# Mutating a nanobody against a head decoration protein

The target was a head decoration protein from Hyphomicrobiales: MTTQTMGARDEEFILAELDGALSRSNATLKLGENLAAGTVLEDDGAGKLIACSGDLNTAGDELVTPVAGILCRTTDATDADTDVAILDATSAVKDDLVVYPTESTAGGEKVAVVASLLALGIKVR

The starting nanobody, numbered sequentially and not by an antibody scheme: DVQLQASGGGSVQAGGSLRLSCVASQNIELILLMGWYRQVPGSQRERVALIAREDTAYAGSVEGRFTISRDNAKNSIYLQMNNLKPEDSAVYYCRAVTRNPYWGQGTQVTVSS

Predicted starting complex, target first:
Amino acid sequence: MTTQTMGARDEEFILAELDGALSRSNATLKLGENLAAGTVLEDDGAGKLIACSGDLNTAGDELVTPVAGILCRTTDATDADTDVAILDATSAVKDDLVVYPTESTAGGEKVAVVASLLALGIKVR
Amino acid sequence: DVQLQASGGGSVQAGGSLRLSCVASQNIELILLMGWYRQVPGSQRERVALIAREDTAYAGSVEGRFTISRDNAKNSIYLQMNNLKPEDSAVYYCRAVTRNPYWGQGTQVTVSS
Repeated sequence: MTTQTMGARDEEFILAELDGALSRSNATLKLGENLAAGTVLEDDGAGKLIACSGDLNTAGDELVTPVAGILCRTTDATDADTDVAILDATSAVKDDLVVYPTESTAGGEKVAVVASLLALGIKVR
Repeated sequence: DVQLQASGGGSVQAGGSLRLSCVASQNIELILLMGWYRQVPGSQRERVALIAREDTAYAGSVEGRFTISRDNAKNSIYLQMNNLKPEDSAVYYCRAVTRNPYWGQGTQVTVSS
């Protein structure tokens, strides 16, 4: 007997958005990244995207690098920089399907990510 | 500029409760993140609790005893402090993060044995 397990679908984390042309952008996922749909992304400082580190400022309440967007589709960029679509504007997303950075012992990374998403107009529900 | 007015401090015996309030001069729905910090003389300010929308984070020393909340209609956040201990004695500050961070004036909490 063969059992198939269906993984989370691309874009399933999106609850609502304006037109995709308004809420999404094209970007480059950096060589070496292999990320699931719903992963929160940051700019690596050179215009390419990587998984959000969750690193916080000294006060522990702001991301050192703000969120650039959320990866729309599961993407394997292991061998090359890869063009991707990201959600980066007015929308709502399902909390349970967003992939957040790992929490440190001190915590606060998810709260800061939620605030950074809100700054883009992305509401987490 | 965001003005923050904290209140609700006072003296209480160990095991008691207090509720701090922080009223913002701007609509808090426009504020990305708010929180409470505390400071004893001679120490750095310590993060106590954060809130962004419905997500919260707490210092380990207060988790389970303190609850941060917000009321958008009253333009306020709150810190419900239960089962207070002498080590919770401090000046408590409200903080808001928009594009720029802002601090409120402190409110003193004193917990006696």

Every structure and outcome here reflects a prediction model's view of the interface, and none was measured in a lab.

## CDR2 and neighboring CDR1

With A57R, predicted affinity fell sharply relative to the reference, meaning the best design so far, here the starting nanobody. A57 in CDR2 had only grazed the target's G108 and V111, and with arginine the model could not place the binder with confidence. A long, charged side chain may not fit where a methyl group had sat.

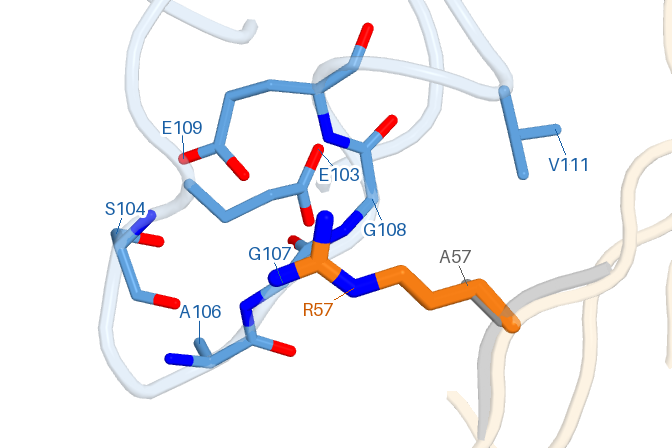
A57R laid onto the reference pose, with the old side chain in gray, the new one in orange and target residues, including G108 and V111, in blue. Only one of the repeated predictions is pictured each time, with dashes for its possible hydrogen bonds; some don't hold up in repeat predictions, and the text doesn't count them.

The modelled grip of the L33I/R53I variant loosened drastically. L33 in CDR1 had rested against the target's D61, V111 and A115, while R53 in CDR2 had leaned on the target's L118 and K123. The double mutant had no reliable pose, so neither mutation could be singled out as the cause.

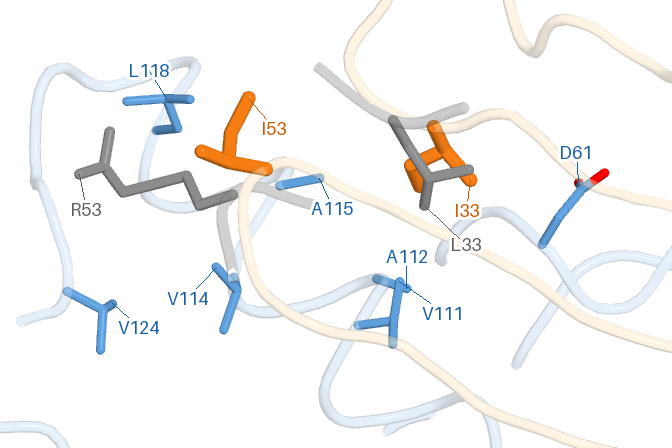
L33I/R53I, with target residues including D61, V111, A115 and L118.

The predicted affinity conferred by A52K trailed far behind that of the reference. A52 in CDR2 had nestled against V111 and A115 on a target helix, and lysine left no convincing complex. That snug, nonpolar spot probably lacked room for a long side chain.

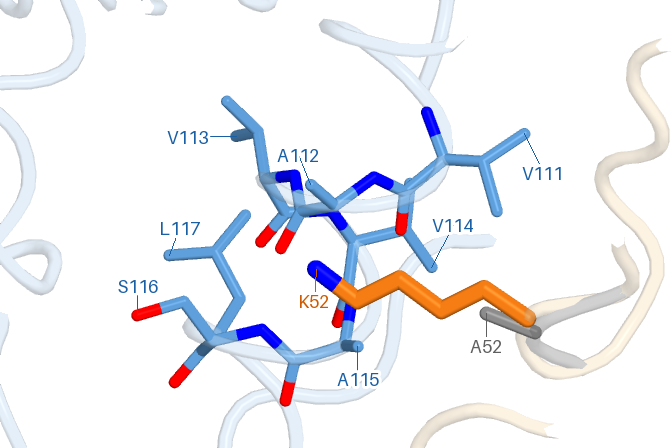
A52K laid onto the reference pose, beside the target's V111 through L117.

The L50H variant was predicted to be a much weaker binder. L50 in CDR2 had lain against the target's D61, and with histidine the binding pose became uncertain. A flat, polar ring was presumably a poor substitute for leucine's branched hydrocarbon.

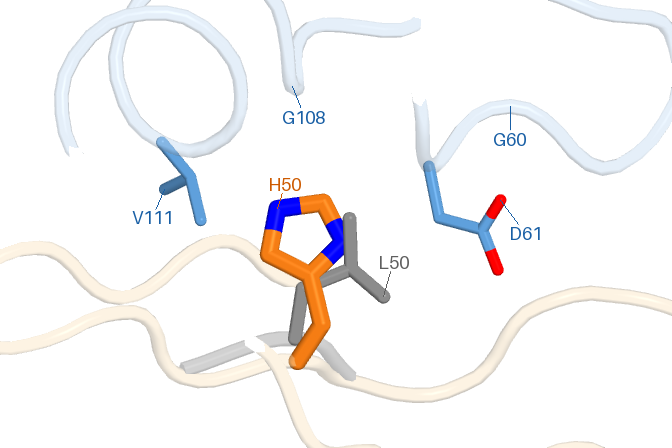
L50H laid onto the reference pose, near the target's G60, D61, G108 and V111.

## The CDR2 turn and its flanks

Computed affinity was essentially maintained after Y58F. Tyrosine and phenylalanine alike just brushed the target's A106, suggesting that the hydroxyl at this CDR2 position contributed little. The reference kept its tyrosine.

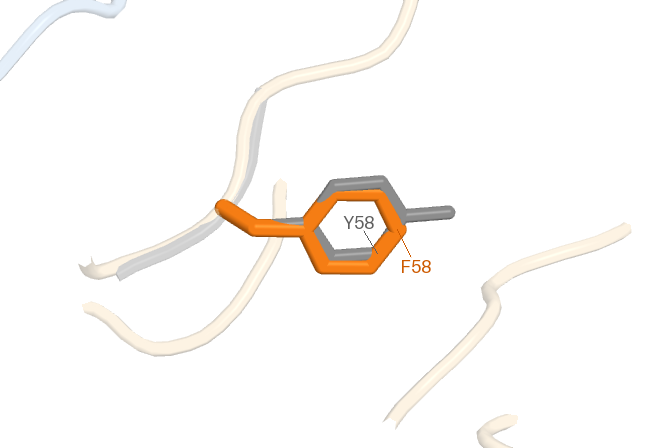
Y58F, with no target residue close enough to be drawn.

The predicted grip of the D55T variant tightened greatly. D55 in CDR2 had formed a salt bridge with the target's K110, but it also sat near the like-charged D95 of the target. Threonine gave up the salt bridge and settled against K110, V111 and V114, while the binder's R53 gained a hydrogen bond to the backbone of the target's V124.

A salt bridge can look worth protecting, but here the charge probably cost more than it returned, with an acidic neighbor and a nonpolar surface so close. D55T became the reference.

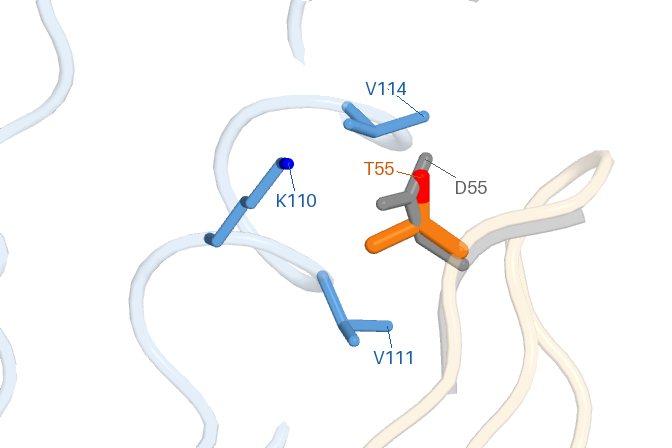
D55T, with the target's K110, V111 and V114.

The modelled affinity conferred by A52W fell far short of the new reference. The binder's A52 now touched the target's V114 as well as V111 and A115, and tryptophan yielded no dependable pose. Since a largely nonpolar residue fared as badly as lysine, size looked like the shared problem.

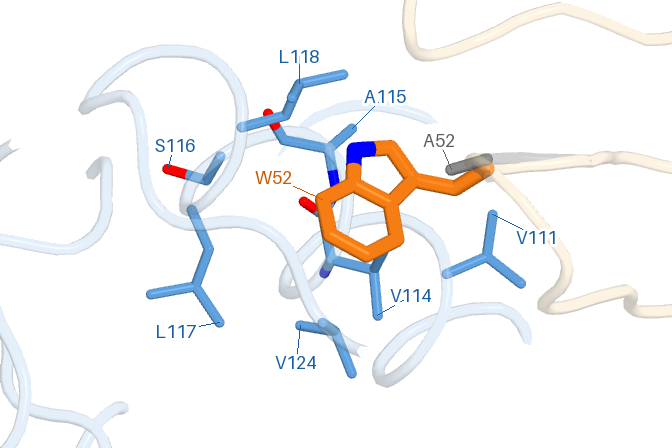
A52W laid onto the reference pose, with target residues including V111, V114 and A115.

The R53Q variant came out as the stronger binder in the prediction. R53 had contacted the target's V114, L118 and K123 and hydrogen bonded to the backbone of V124, but its positive charge lay near the target's K123 and R125. Glutamine kept those contacts, packed against V124 and added hydrogen bonds to the backbones of V114 and I122. The binder's A57 also came to rest on the target's V111.

A neutral amide can both donate and accept hydrogen bonds, which likely suited this exposed backbone while relieving the repulsion. R53Q joined D55T in the reference.

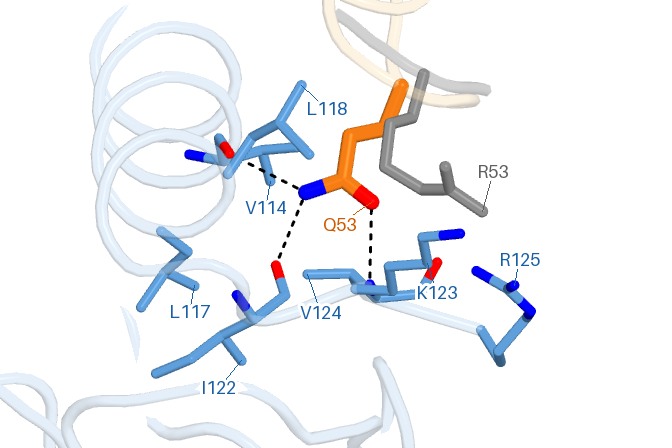
R53Q, with target residues including V114, I122, K123, V124 and R125.

## CDR3 and the hydrophobic contacts

Predicted affinity decreased with N100G. Neither asparagine nor glycine at this CDR3 position made a consistent contact with the target, so the contacts did not explain the loss. Glycine may have made the loop more flexible.

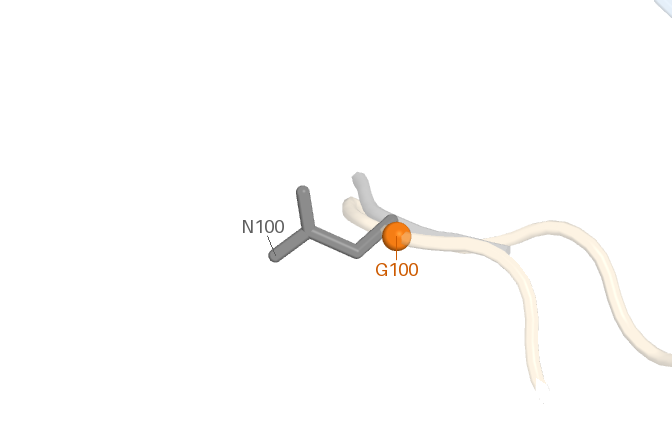
N100G, with no target residue near enough to be shown.

The computed grip of the L32Y/L50H variant was far looser. In CDR1, tyrosine retained L32's contacts with the target's L118 and A119 and also reached A115. Histidine at binder position 50 stayed against the target's D61 but lost the contact that leucine now made with V111, and the binder's Y37 picked up packing against D61. L50H had already done badly alone, making it the likelier culprit, though the effect of L32Y remained unknown.

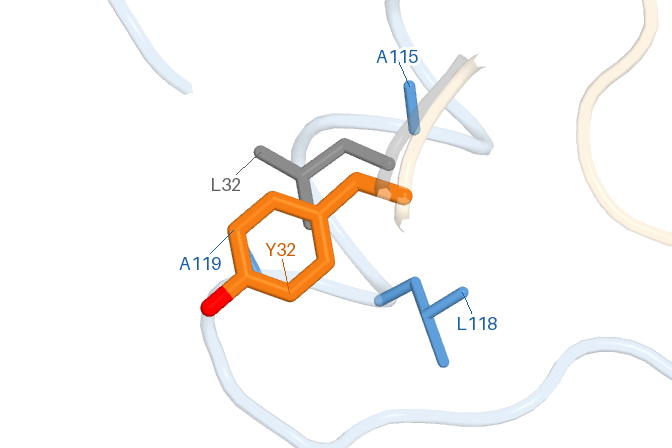
L32Y from the double mutant, with the target's A115, L118 and A119.

The affinity expected from L33E was far below that of the reference. The binder's L33 had spanned the target's D61, V111 and A115. Glutamate kept only the packing against V111 and put a negative charge beside D61, which probably repelled it.

The changes spread across the interface. Although the binder's R47 gained contact with the target's G60, its Y37 and Q53 lost hydrogen bonds to the target backbone at A59 and I122, respectively, and its V97 came away from the target's E62.

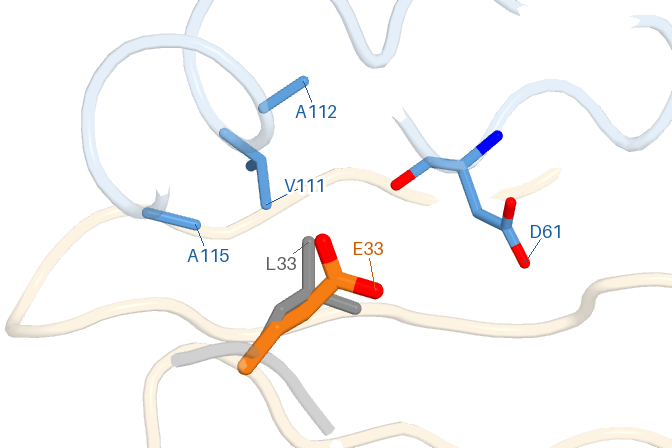
L33E, with the target's D61, V111, A112 and A115.

The T55S variant was predicted to be neither stronger nor weaker. Serine still touched the target's V111 and V114 but no longer K110, and the binder's A52 and A57 lost their contacts with V114 and V111, respectively. Threonine's methyl group was apparently dispensable, consistent with the earlier gain owing much to removal of aspartate's charge. T55 stayed in the reference.

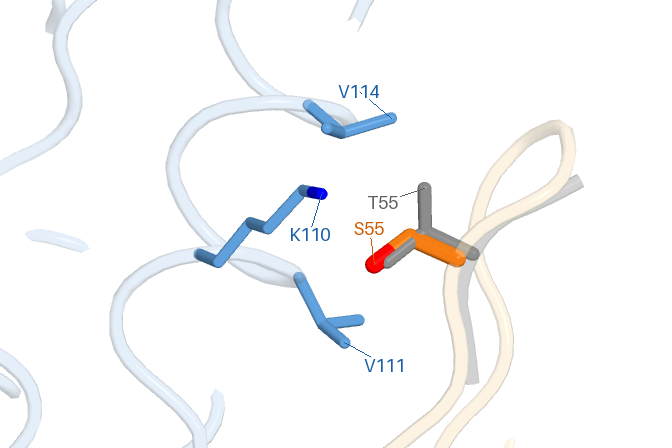
T55S, with the target's K110, V111 and V114.

Modelled affinity increased with V97I/T98R, both in CDR3. V97 had packed against the target's E62, and the longer isoleucine reached D61 too. Position 98 had no lasting target contact as either threonine or arginine, and the binder's R95 lost a salt bridge it had made with E62 in the reference.

Fuller packing by isoleucine may have helped, as might extra positive charge in a loop facing an acidic patch. The mutations were not tried separately, so neither could take the credit, and both were carried forward.

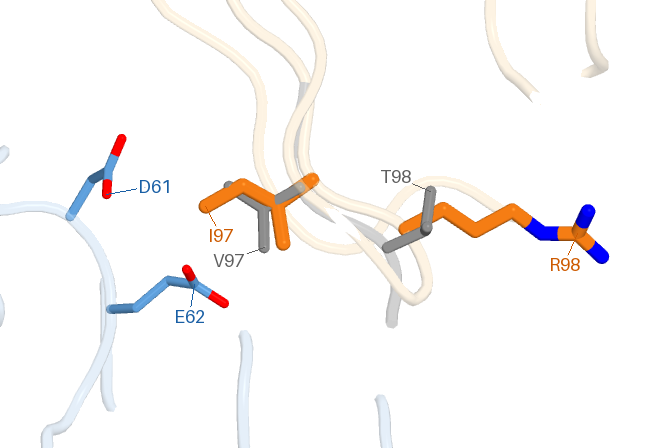
V97I/T98R, with the target's D61 and E62.

## CDR2 along the target helix

The predicted grip of the A52L variant slackened severely. Alanine had fitted against the target's V111, V114 and A115, whereas leucine gave no trustworthy pose. Leucine would ordinarily suit such nonpolar neighbors, so this strengthened the inference that the space was too small.

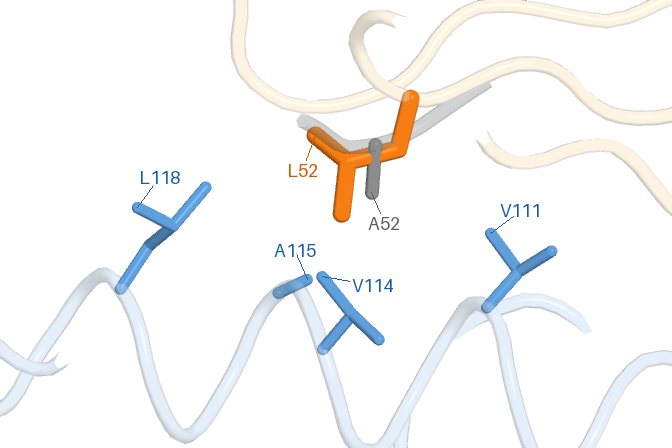
A52L, with the target's V111, V114, A115 and L118.

The computed affinity conferred by L32V/L50I roughly equaled that of the reference. Valine kept L32's contacts with the target's L118 and A119 and added A115, while isoleucine preserved L50's contacts with the target's D61 and V111. Elsewhere, the binder's L33 and A57 slipped off V111, and its Y37 lost the hydrogen bond to the target's A59 backbone. Branched aliphatic replacements seemed tolerable as a pair, though opposing effects could have canceled. Neither was kept.

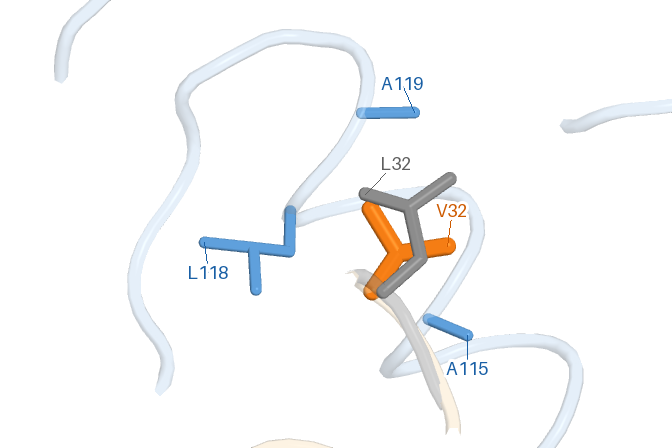
L32V from the double mutant, with the target's A115, L118 and A119.

The T55G variant was modelled as a far weaker binder. Where threonine had packed against the target's K110, V111 and V114, glycine hardly reached V111. The binder's neighboring E54 now lay against the target's V124 and D95, bringing like charges together again. The binder's L33 and A52 both lost the target's A115, and Q53 lost its hydrogen bond to the V114 backbone. Since serine had been enough, the turn probably needed at least a small side chain to hold its shape and position.

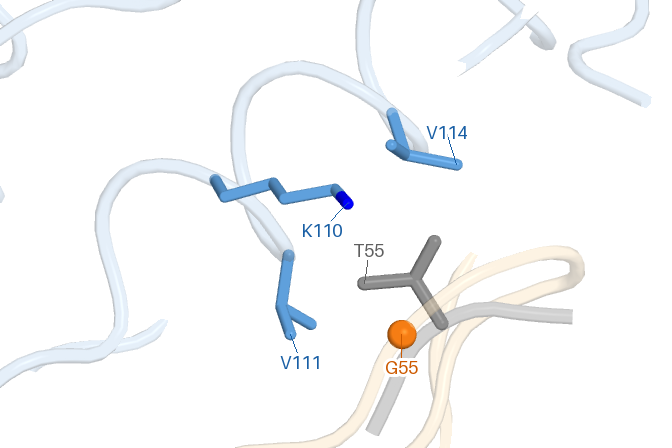
T55G, with the target's K110, V111 and V114.

Predicted affinity dropped steeply with L50G. The binder's L50 had bridged the target's D61 and V111, but glycine left only a faint touch on V111. Removing the side chain likely opened a gap between the target's acidic loop and its helix. Together with the histidine and isoleucine variants, this pointed to a need for aliphatic bulk.

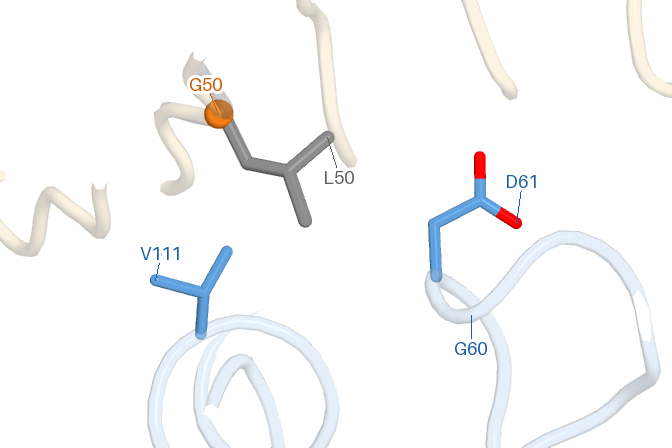
L50G, with the target's G60, D61 and V111.

The modelled grip of the T55Y variant neither tightened nor loosened appreciably. Tyrosine kept threonine's contacts with the target's K110 and V114, left V111 and reached D95 and V124. As with serine, the binder's A52 lost V114 and its A57 lost V111. Position 55 seemed to have room for neutral side chains of very different sizes, but the longer reach brought no net benefit, and threonine was retained.

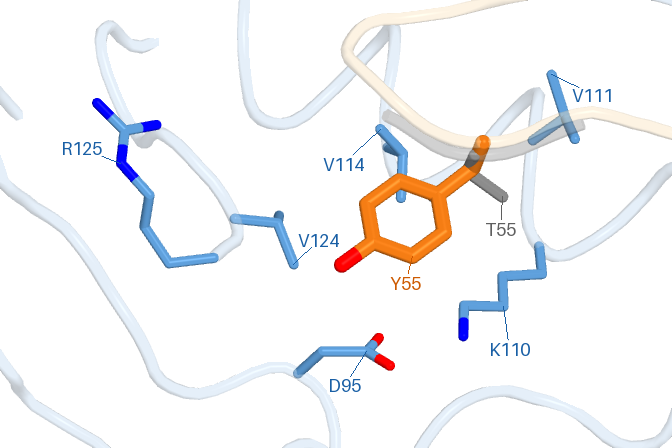
T55Y, with target residues including D95, K110, V114 and V124.

## What this target wants

The best design was R53Q/D55T/V97I/T98R, with a confidently modelled interface and far stronger predicted binding than the starting nanobody.

Its sequence: DVQLQASGGGSVQAGGSLRLSCVASQNIELILLMGWYRQVPGSQRERVALIAQETTAYAGSVEGRFTISRDNAKNSIYLQMNNLKPEDSAVYYCRAIRRNPYWGQGTQVTVSS

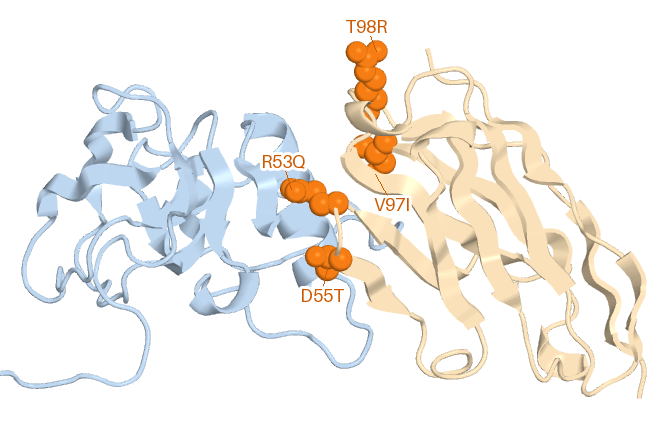
The final complex, with the target in pale blue, the binder in pale orange and the side chains that differ from the start as orange spheres.

The predictions favored close, nonpolar packing along the target's helical surface from V111 to A119, supplied by the binder's L32, L33, L50, A52 and A57. That meant leucine at 33, branched aliphatic residues at 32 and 50, and alanine at 52 and 57. At binder position 53, they favored a neutral glutamine that could hydrogen bond to the target backbone beside the basic K123 and R125. At 55, they favored an uncharged side chain, with threonine, serine and tyrosine about equal.

The target's loop from A59 to E62 carried the other side of the interface. The binder's Y37 hydrogen bonded to A59 and D61, R47 to the backbones of G60, A106 and G107, and R95 formed a salt bridge with D61. These three binder residues were never mutated, so their importance rested on modelled contacts alone. I97 packed against the same loop and was favored together with R98.

The predictions argued against enlarging binder position 52, placing arginine at 57 or histidine at 50, and putting glycine at 50, 55 or 100. They also disfavored charges beside like charges on the target: glutamate at 33 near D61, arginine at 53 near K123 and R125, and aspartate at 55 near D95, even with a salt bridge on offer.